The starting design is a 93-residue minibinder that lays three helices against a largely helical face of its target, the T6SS transcription factor RovC-like DNA binding domain-containing protein from Alphaproteobacteria.

Target sequence: MRTSAELDPDVADEAPTGDAITAYDEQHFVTYLRLLDAKAENADWKEVARIVLHRDPVAEELRSYRCWQSHLERAQWLSREGYKRLLEQAAANNA

Starting design: SRILEEFLENPELNPVSFGIRVIFIQIETLLRAIERGALDGEELYRRAVELLEEAKRYRKYLSDGRKEWFDRVAERLERRMERAAELIRRRRQ

Backbone model:
Amino acid sequence: MRTSAELDPDVADEAPTGDAITAYDEQHFVTYLRLLDAKAENADWKEVARIVLHRDPVAEELRSYRCWQSHLERAQWLSREGYKRLLEQAAANNA
Amino acid sequence: SRILEEFLENPELNPVSFGIRVIFIQIETLLRAIERGALDGEELYRRAVELLEEAKRYRKYLSDGRKEWFDRVAERLERRMERAAELIRRRRQ
Repeated sequence: MRTSAELDPDVADEAPTGDAITAYDEQHFVTYLRLLDAKAENADWKEVARIVLHRDPVAEELRSYRCWQSHLERAQWLSREGYKRLLEQAAANNA
Repeated sequence: SRILEEFLENPELNPVSFGIRVIFIQIETLLRAIERGALDGEELYRRAVELLEEAKRYRKYLSDGRKEWFDRVAERLERRMERAAELIRRRRQ
């Protein structure tokens, strides 16, 4: 089954790593885009974790920070490199 | 951001549209730097042009609804790029 992105999906404690686009990534494209926007605006990570990642940094600061950090790192990799893999896959699939 | 808000108005999310969205974000970042007076504005502008041309190569893989989104965003970015070019020229004088 093809995974579709959601506007406000549930978020795992840690994002995927590695060079392959996963089904989790595809479900979380909006999450990644919001993290990139927030980083560009220098938003407070605690506010981002609460709003975008559905975490409570007051109650669980370390868990929330790790969730934010891992997803931001994944979004940044997608911004630098991962998006090219997505576009190449689309070209191959339609060729 | 405005590009994100427009992206969310069309809920069709697939790998191609996401990849193009990321390219658009990179273009906007470059244009923002030029508008704020970056010393290397001409180089940043050339990068923005190259990124827009890259995005255009993938337009054909989008659905019709996403093509409309693409065209709206691209047109707005092109106008913003023209203004950025004017700023660069003015600063050289």

The binder's first helix sets L4, F7 and L8 against the target's V30, L33, R34 and D37. Its second helix places F18 among target F29, L33, L78 and L86, and its third reaches target L87, A91 and N94 through Y58 and Y61. All structures and effects on binding here are computed predictions, not measurements.

## Step 1: Y61F

Adding Y61F to the binder should leave binding about the same. Either ring rests against target A91 and N94, so the hydroxyl seems dispensable. The tyrosine stays.

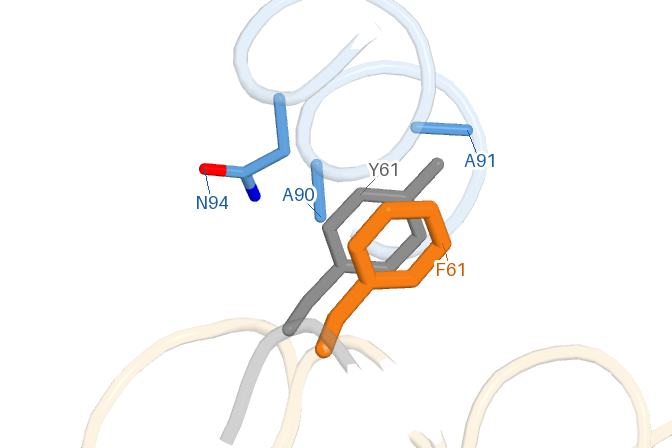
Y61F beside target A90, A91 and N94, with the old side chain gray, the new one orange and target residues blue. Dashes in these pictures mark polar contacts in a single prediction; the discussion ignores those that don't recur across predictions.

## Step 2: Y58L

Relative to the best design so far, Y58L makes a poorer predicted binder and is dropped. The tyrosine lies against target L87, whereas the leucine cannot be placed reliably. A smaller, branched side chain may cover that surface less well.

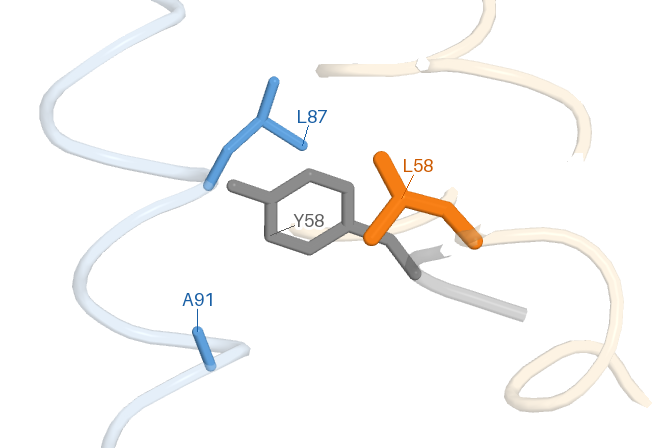
Y58L with target L87 and A91.

## Step 3: L13V

With L13V in place, the binder is predicted to far outperform the starting design, and the mutation is kept. In the loop after helix 1, leucine contacts target A5 and V30. Valine keeps both, adds target F29 and forms a backbone-to-backbone hydrogen bond with A5. The shorter side chain probably lets the loop settle closer.

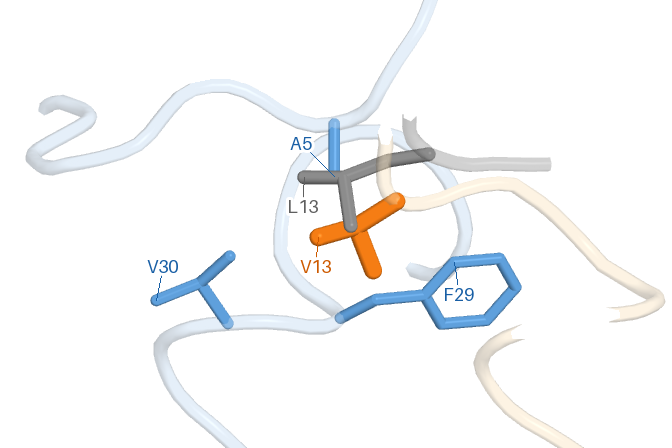
L13V with target A5, F29 and V30.

## Step 4: F18R

Introducing F18R should make binding much weaker, so phenylalanine stays. Its ring sits among target F29, L33, L78 and L86, while the arginine's position is uncertain. Putting a charge in such greasy surroundings is the likely cost.

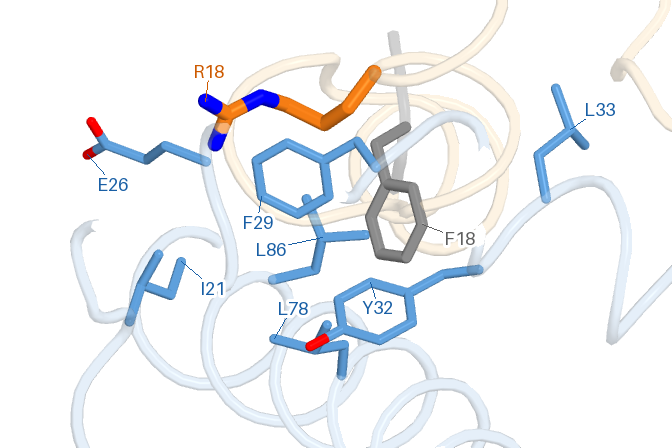
F18R with target residues including F29, L33, L78 and L86.

## Step 5: F18W

Compared with the best design so far, F18W gives a far poorer predicted binder and is set aside. Tryptophan keeps the phenylalanine's partners and adds target Y83, so lost contacts are not the explanation. The larger ring may strain the fit.

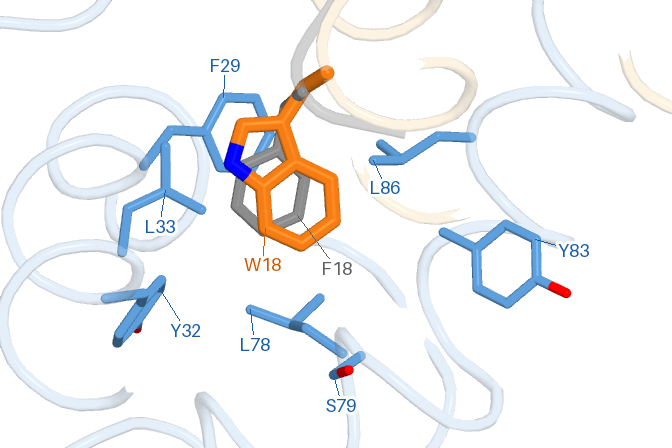
F18W amid target F29, L33, L78, Y83 and L86.

## Step 6: F7Y

Carrying F7Y, the binder is expected to underperform the best design so far, so F7 remains. Both rings meet target L33, leaving no obvious cause in the contacts. Perhaps the hydroxyl sheds water without finding a partner.

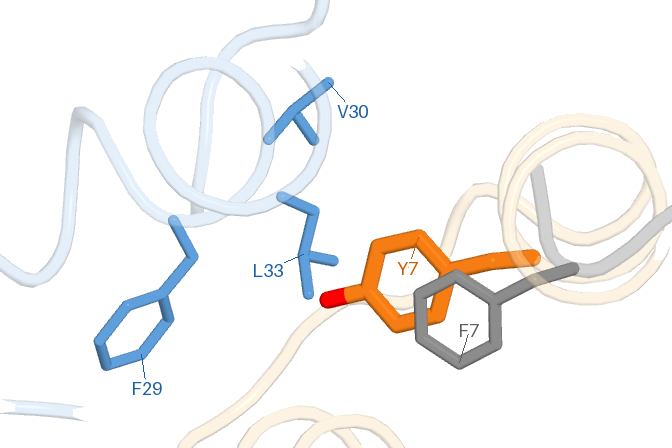
F7Y beside target F29, V30 and L33.

## Step 7: E12I

Adding E12I should make little difference to binding, and it is not kept. Neither side chain at this loop position holds a lasting contact with the target. Binder V16 picks up target A90, to no evident benefit.

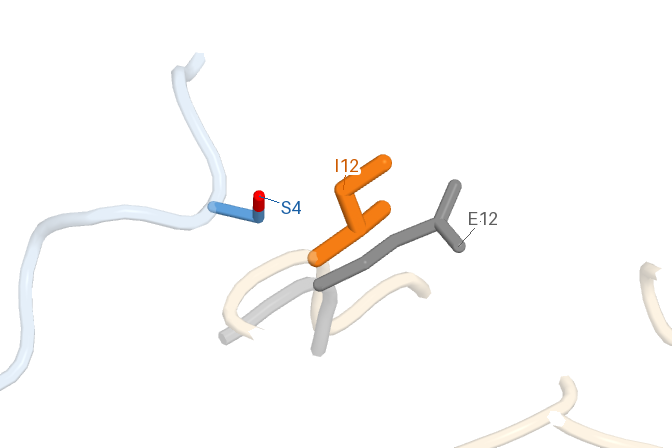
E12I with target S4.

## Step 8: P15F

Against the best design so far, P15F yields a roughly equivalent predicted binder. Proline, early in helix 2, contacts target F29 and L86, and phenylalanine extends this to E26 and Q89. Those polar neighbours may offer a hydrophobic ring little reward. Proline stays.

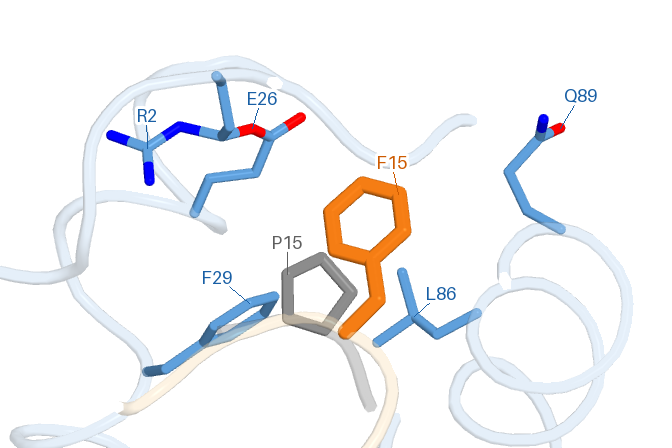
P15F with target E26, F29, L86 and Q89.

## Step 9: L51W

With L51W, the binder is predicted to fall behind the best design so far, and leucine is retained. This helix 3 residue only grazes target Y83, whereas tryptophan leans fully on it. The added contact does not explain the loss, though the bulk might disturb the binder's own packing.

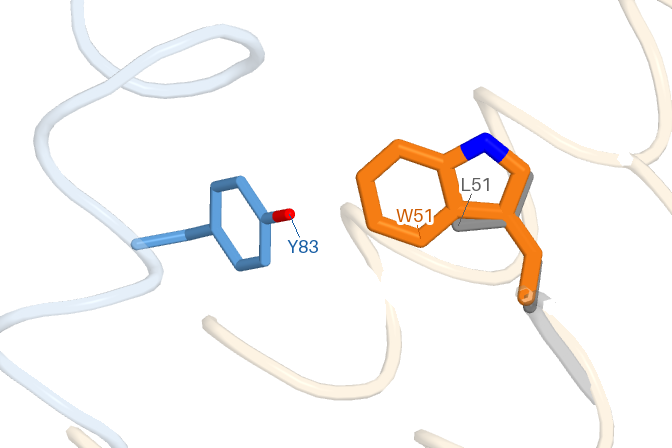
L51W beside target Y83.

## Step 10: I20E

Putting I20E into the binder should weaken binding greatly, so it is discarded. Isoleucine merely brushes target L87, and glutamate makes no persistent contact. That difference seems too small for the effect, suggesting that the hydrophobic side chain helps hold helix 2 within the binder's fold.

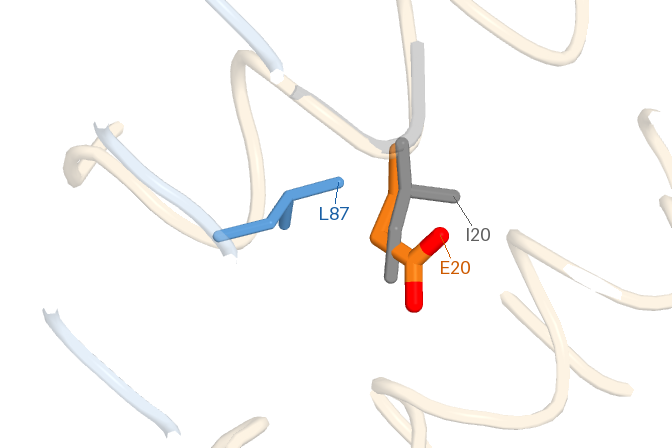
I20E with target L87.

## Step 11: Y61T

Relative to the best design so far, Y61T makes a much poorer predicted binder and is dropped. Threonine keeps target N94 but loses A91, which binder Y58 now contacts instead. Since phenylalanine is tolerated here, the ring's reach and breadth appear to be what matter.

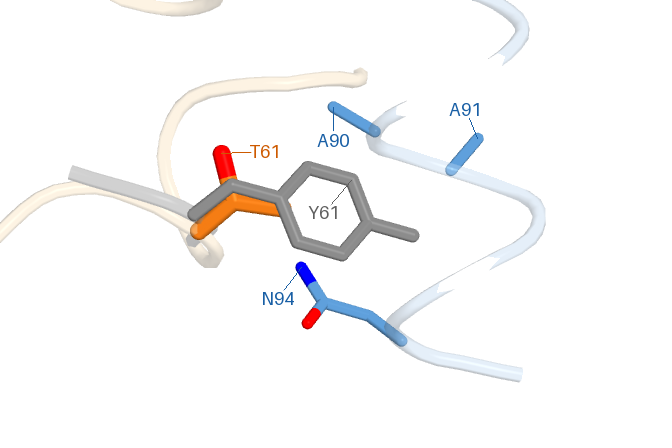
Y61T with target A90, A91 and N94.

## Step 12: Q26N

With Q26N in place, the binder is expected to outperform the best design so far, and the mutation carries forward. Glutamine on helix 2 hydrogen bonds to the backbone of target S79. Asparagine does so too and also bonds to the serine's side chain, while binder I23 gains target L87. The shorter amide apparently suits this spacing better.

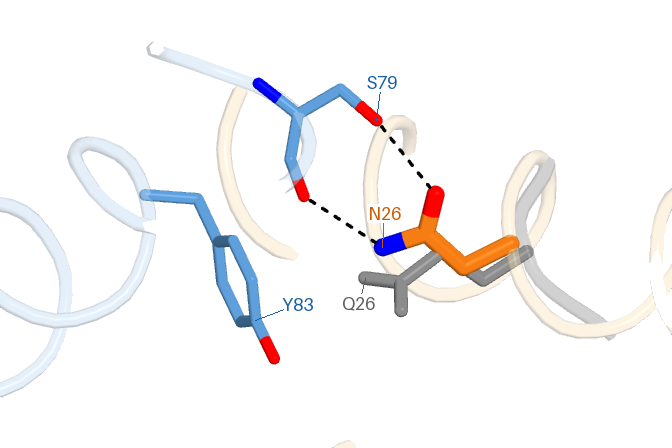
Q26N beside target S79 and Y83.

## Step 13: R21A

Adding R21A should tighten binding, and it is kept. Alanine still contacts target L33, as arginine does. Elsewhere, binder E54 now rests on and hydrogen bonds to target Y83, while binder V13 loses its backbone bond to target A5 and binder I23 leaves target L87. Removing a long, charged side chain beside a hydrophobic patch may let the helices reseat.

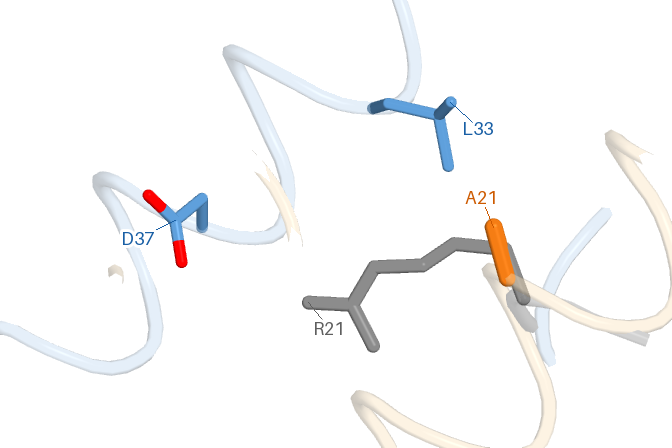
R21A with target L33 and D37.

## Step 14: Y61F

Set against the updated best design so far, Y61F again gives an essentially equivalent predicted binder. Contacts with target A91 and N94 persist without the hydroxyl. Tyrosine is retained.

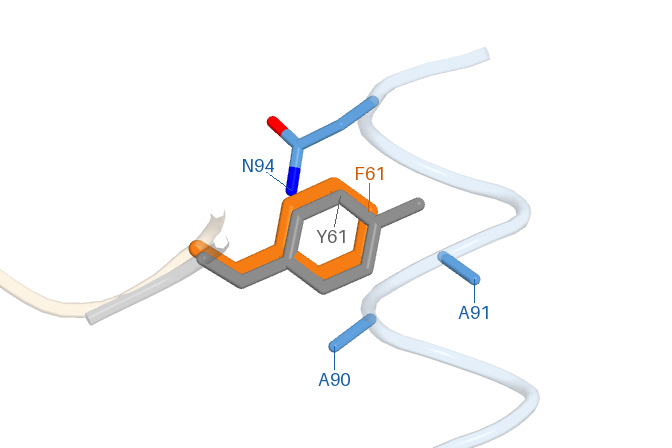
Y61F with target A90, A91 and N94.

## Step 15: G19S and I25L

With G19S and I25L together, the binder is predicted to surpass the best design so far, and both carry forward. Glycine scarcely reaches target Y83 and L87, whereas serine sits against both and hydrogen bonds to the Y83 backbone. Binder position 25 stays marginal, skimming target L33 and now D37. Serine makes the more visible change, but neither mutation is tested alone, so the gain belongs to the pair.

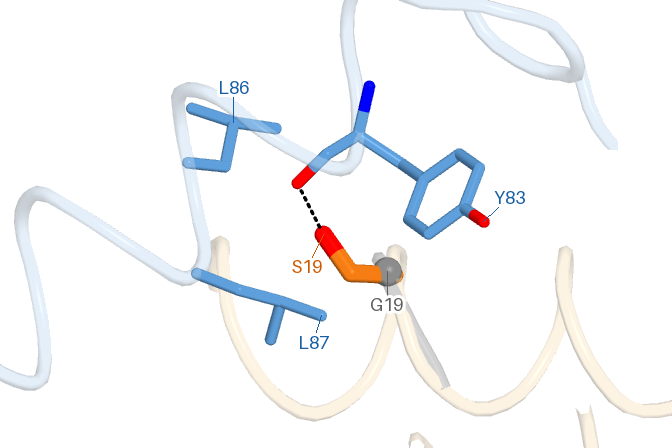
G19S with target Y83, L86 and L87.

## Step 16: F18L and Y61I

Introducing F18L and Y61I should make binding far weaker, and neither is kept. Leucine holds target F29 and L33 but gives up L78 and L86. Isoleucine trades packing against target A91 and N94 for glancing contact with A90 and N94. Binder V13 and P15 also lose target F29, and binder E54 no longer rests on target Y83. Losing either ring could contribute, and their shares cannot be separated.

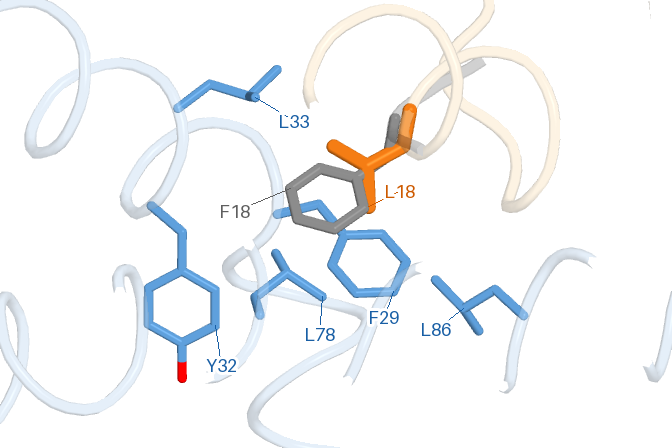
F18L among target F29, L33, L78 and L86.

## Step 17: Y58F

Relative to the best design so far, Y58F makes a comparable predicted binder, so tyrosine stays. Both rings cover target L87. Taken with Y58L, this suggests that the position needs the aromatic surface more than the hydroxyl.

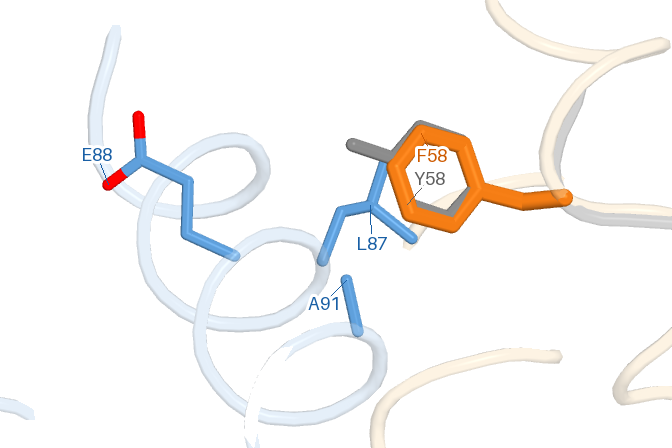
Y58F with target L87, E88 and A91.

## Step 18: P15W

With P15W in place, the binder is expected to roughly match the best design so far, and proline remains. Tryptophan keeps target F29 and L86, adds E26, Q89 and A90, and hydrogen bonds to E26. As with phenylalanine, the extra contacts bring no clear gain, perhaps because they are offset by losing proline's rigidity.

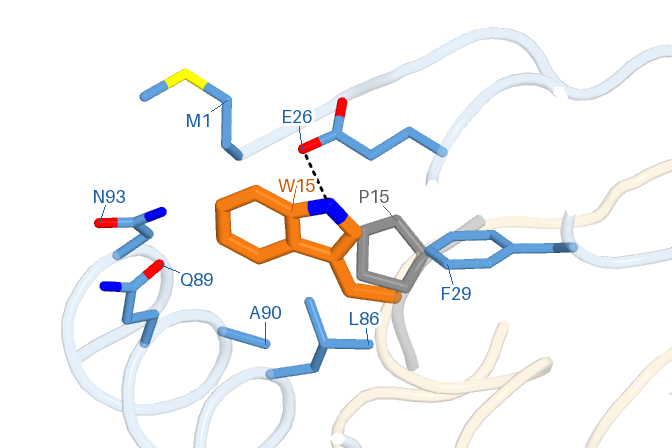
P15W with target E26, F29, L86, Q89 and A90.

## The final design and what the target wants

The best design overall carries L13V, G19S, R21A, I25L and Q26N, and is predicted to bind far better than the start, with a confidently modelled interface.

Final design: SRILEEFLENPEVNPVSFSIAVIFLNIETLLRAIERGALDGEELYRRAVELLEEAKRYRKYLSDGRKEWFDRVAERLERRMERAAELIRRRRQ

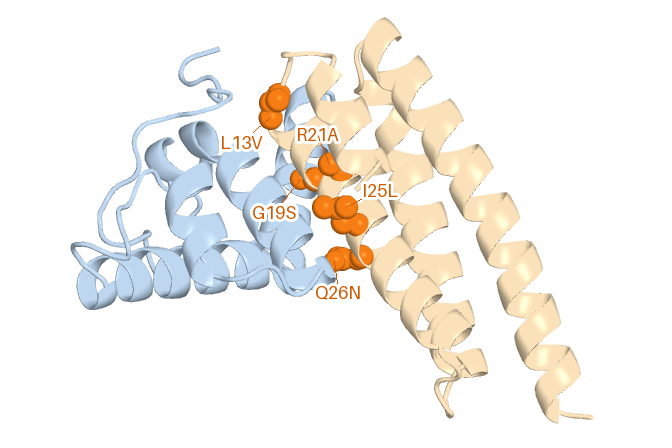
The final complex, with the target pale blue, the binder pale orange and side chains that differ from the start as orange spheres.

The predictions favor a binder built around phenylalanine at position 18, filling the hydrophobic site formed by target F29, L33, L78 and L86. Binder F7 covers L33 alongside it, and tyrosine or phenylalanine at binder positions 58 and 61 follows the target helix bearing L87, A91 and N94.

Around these rings, compact side chains are favored: valine at binder position 13 against target A5, F29 and V30, alanine at 21 beside target L33, and asparagine at 26 bonding to the backbone of target S79. Serine at 19, which bonds to the backbone of target Y83, is supported only together with leucine at 25.

The predictions argue against charge at binder positions 18 and 20, tryptophan at 18 or 51, tyrosine at 7, and giving up the rings at 58 or 61. A hydrophobic residue at 12 or a large ring at 15 earns nothing clear, so on this surface close fit appears to count for more than added bulk.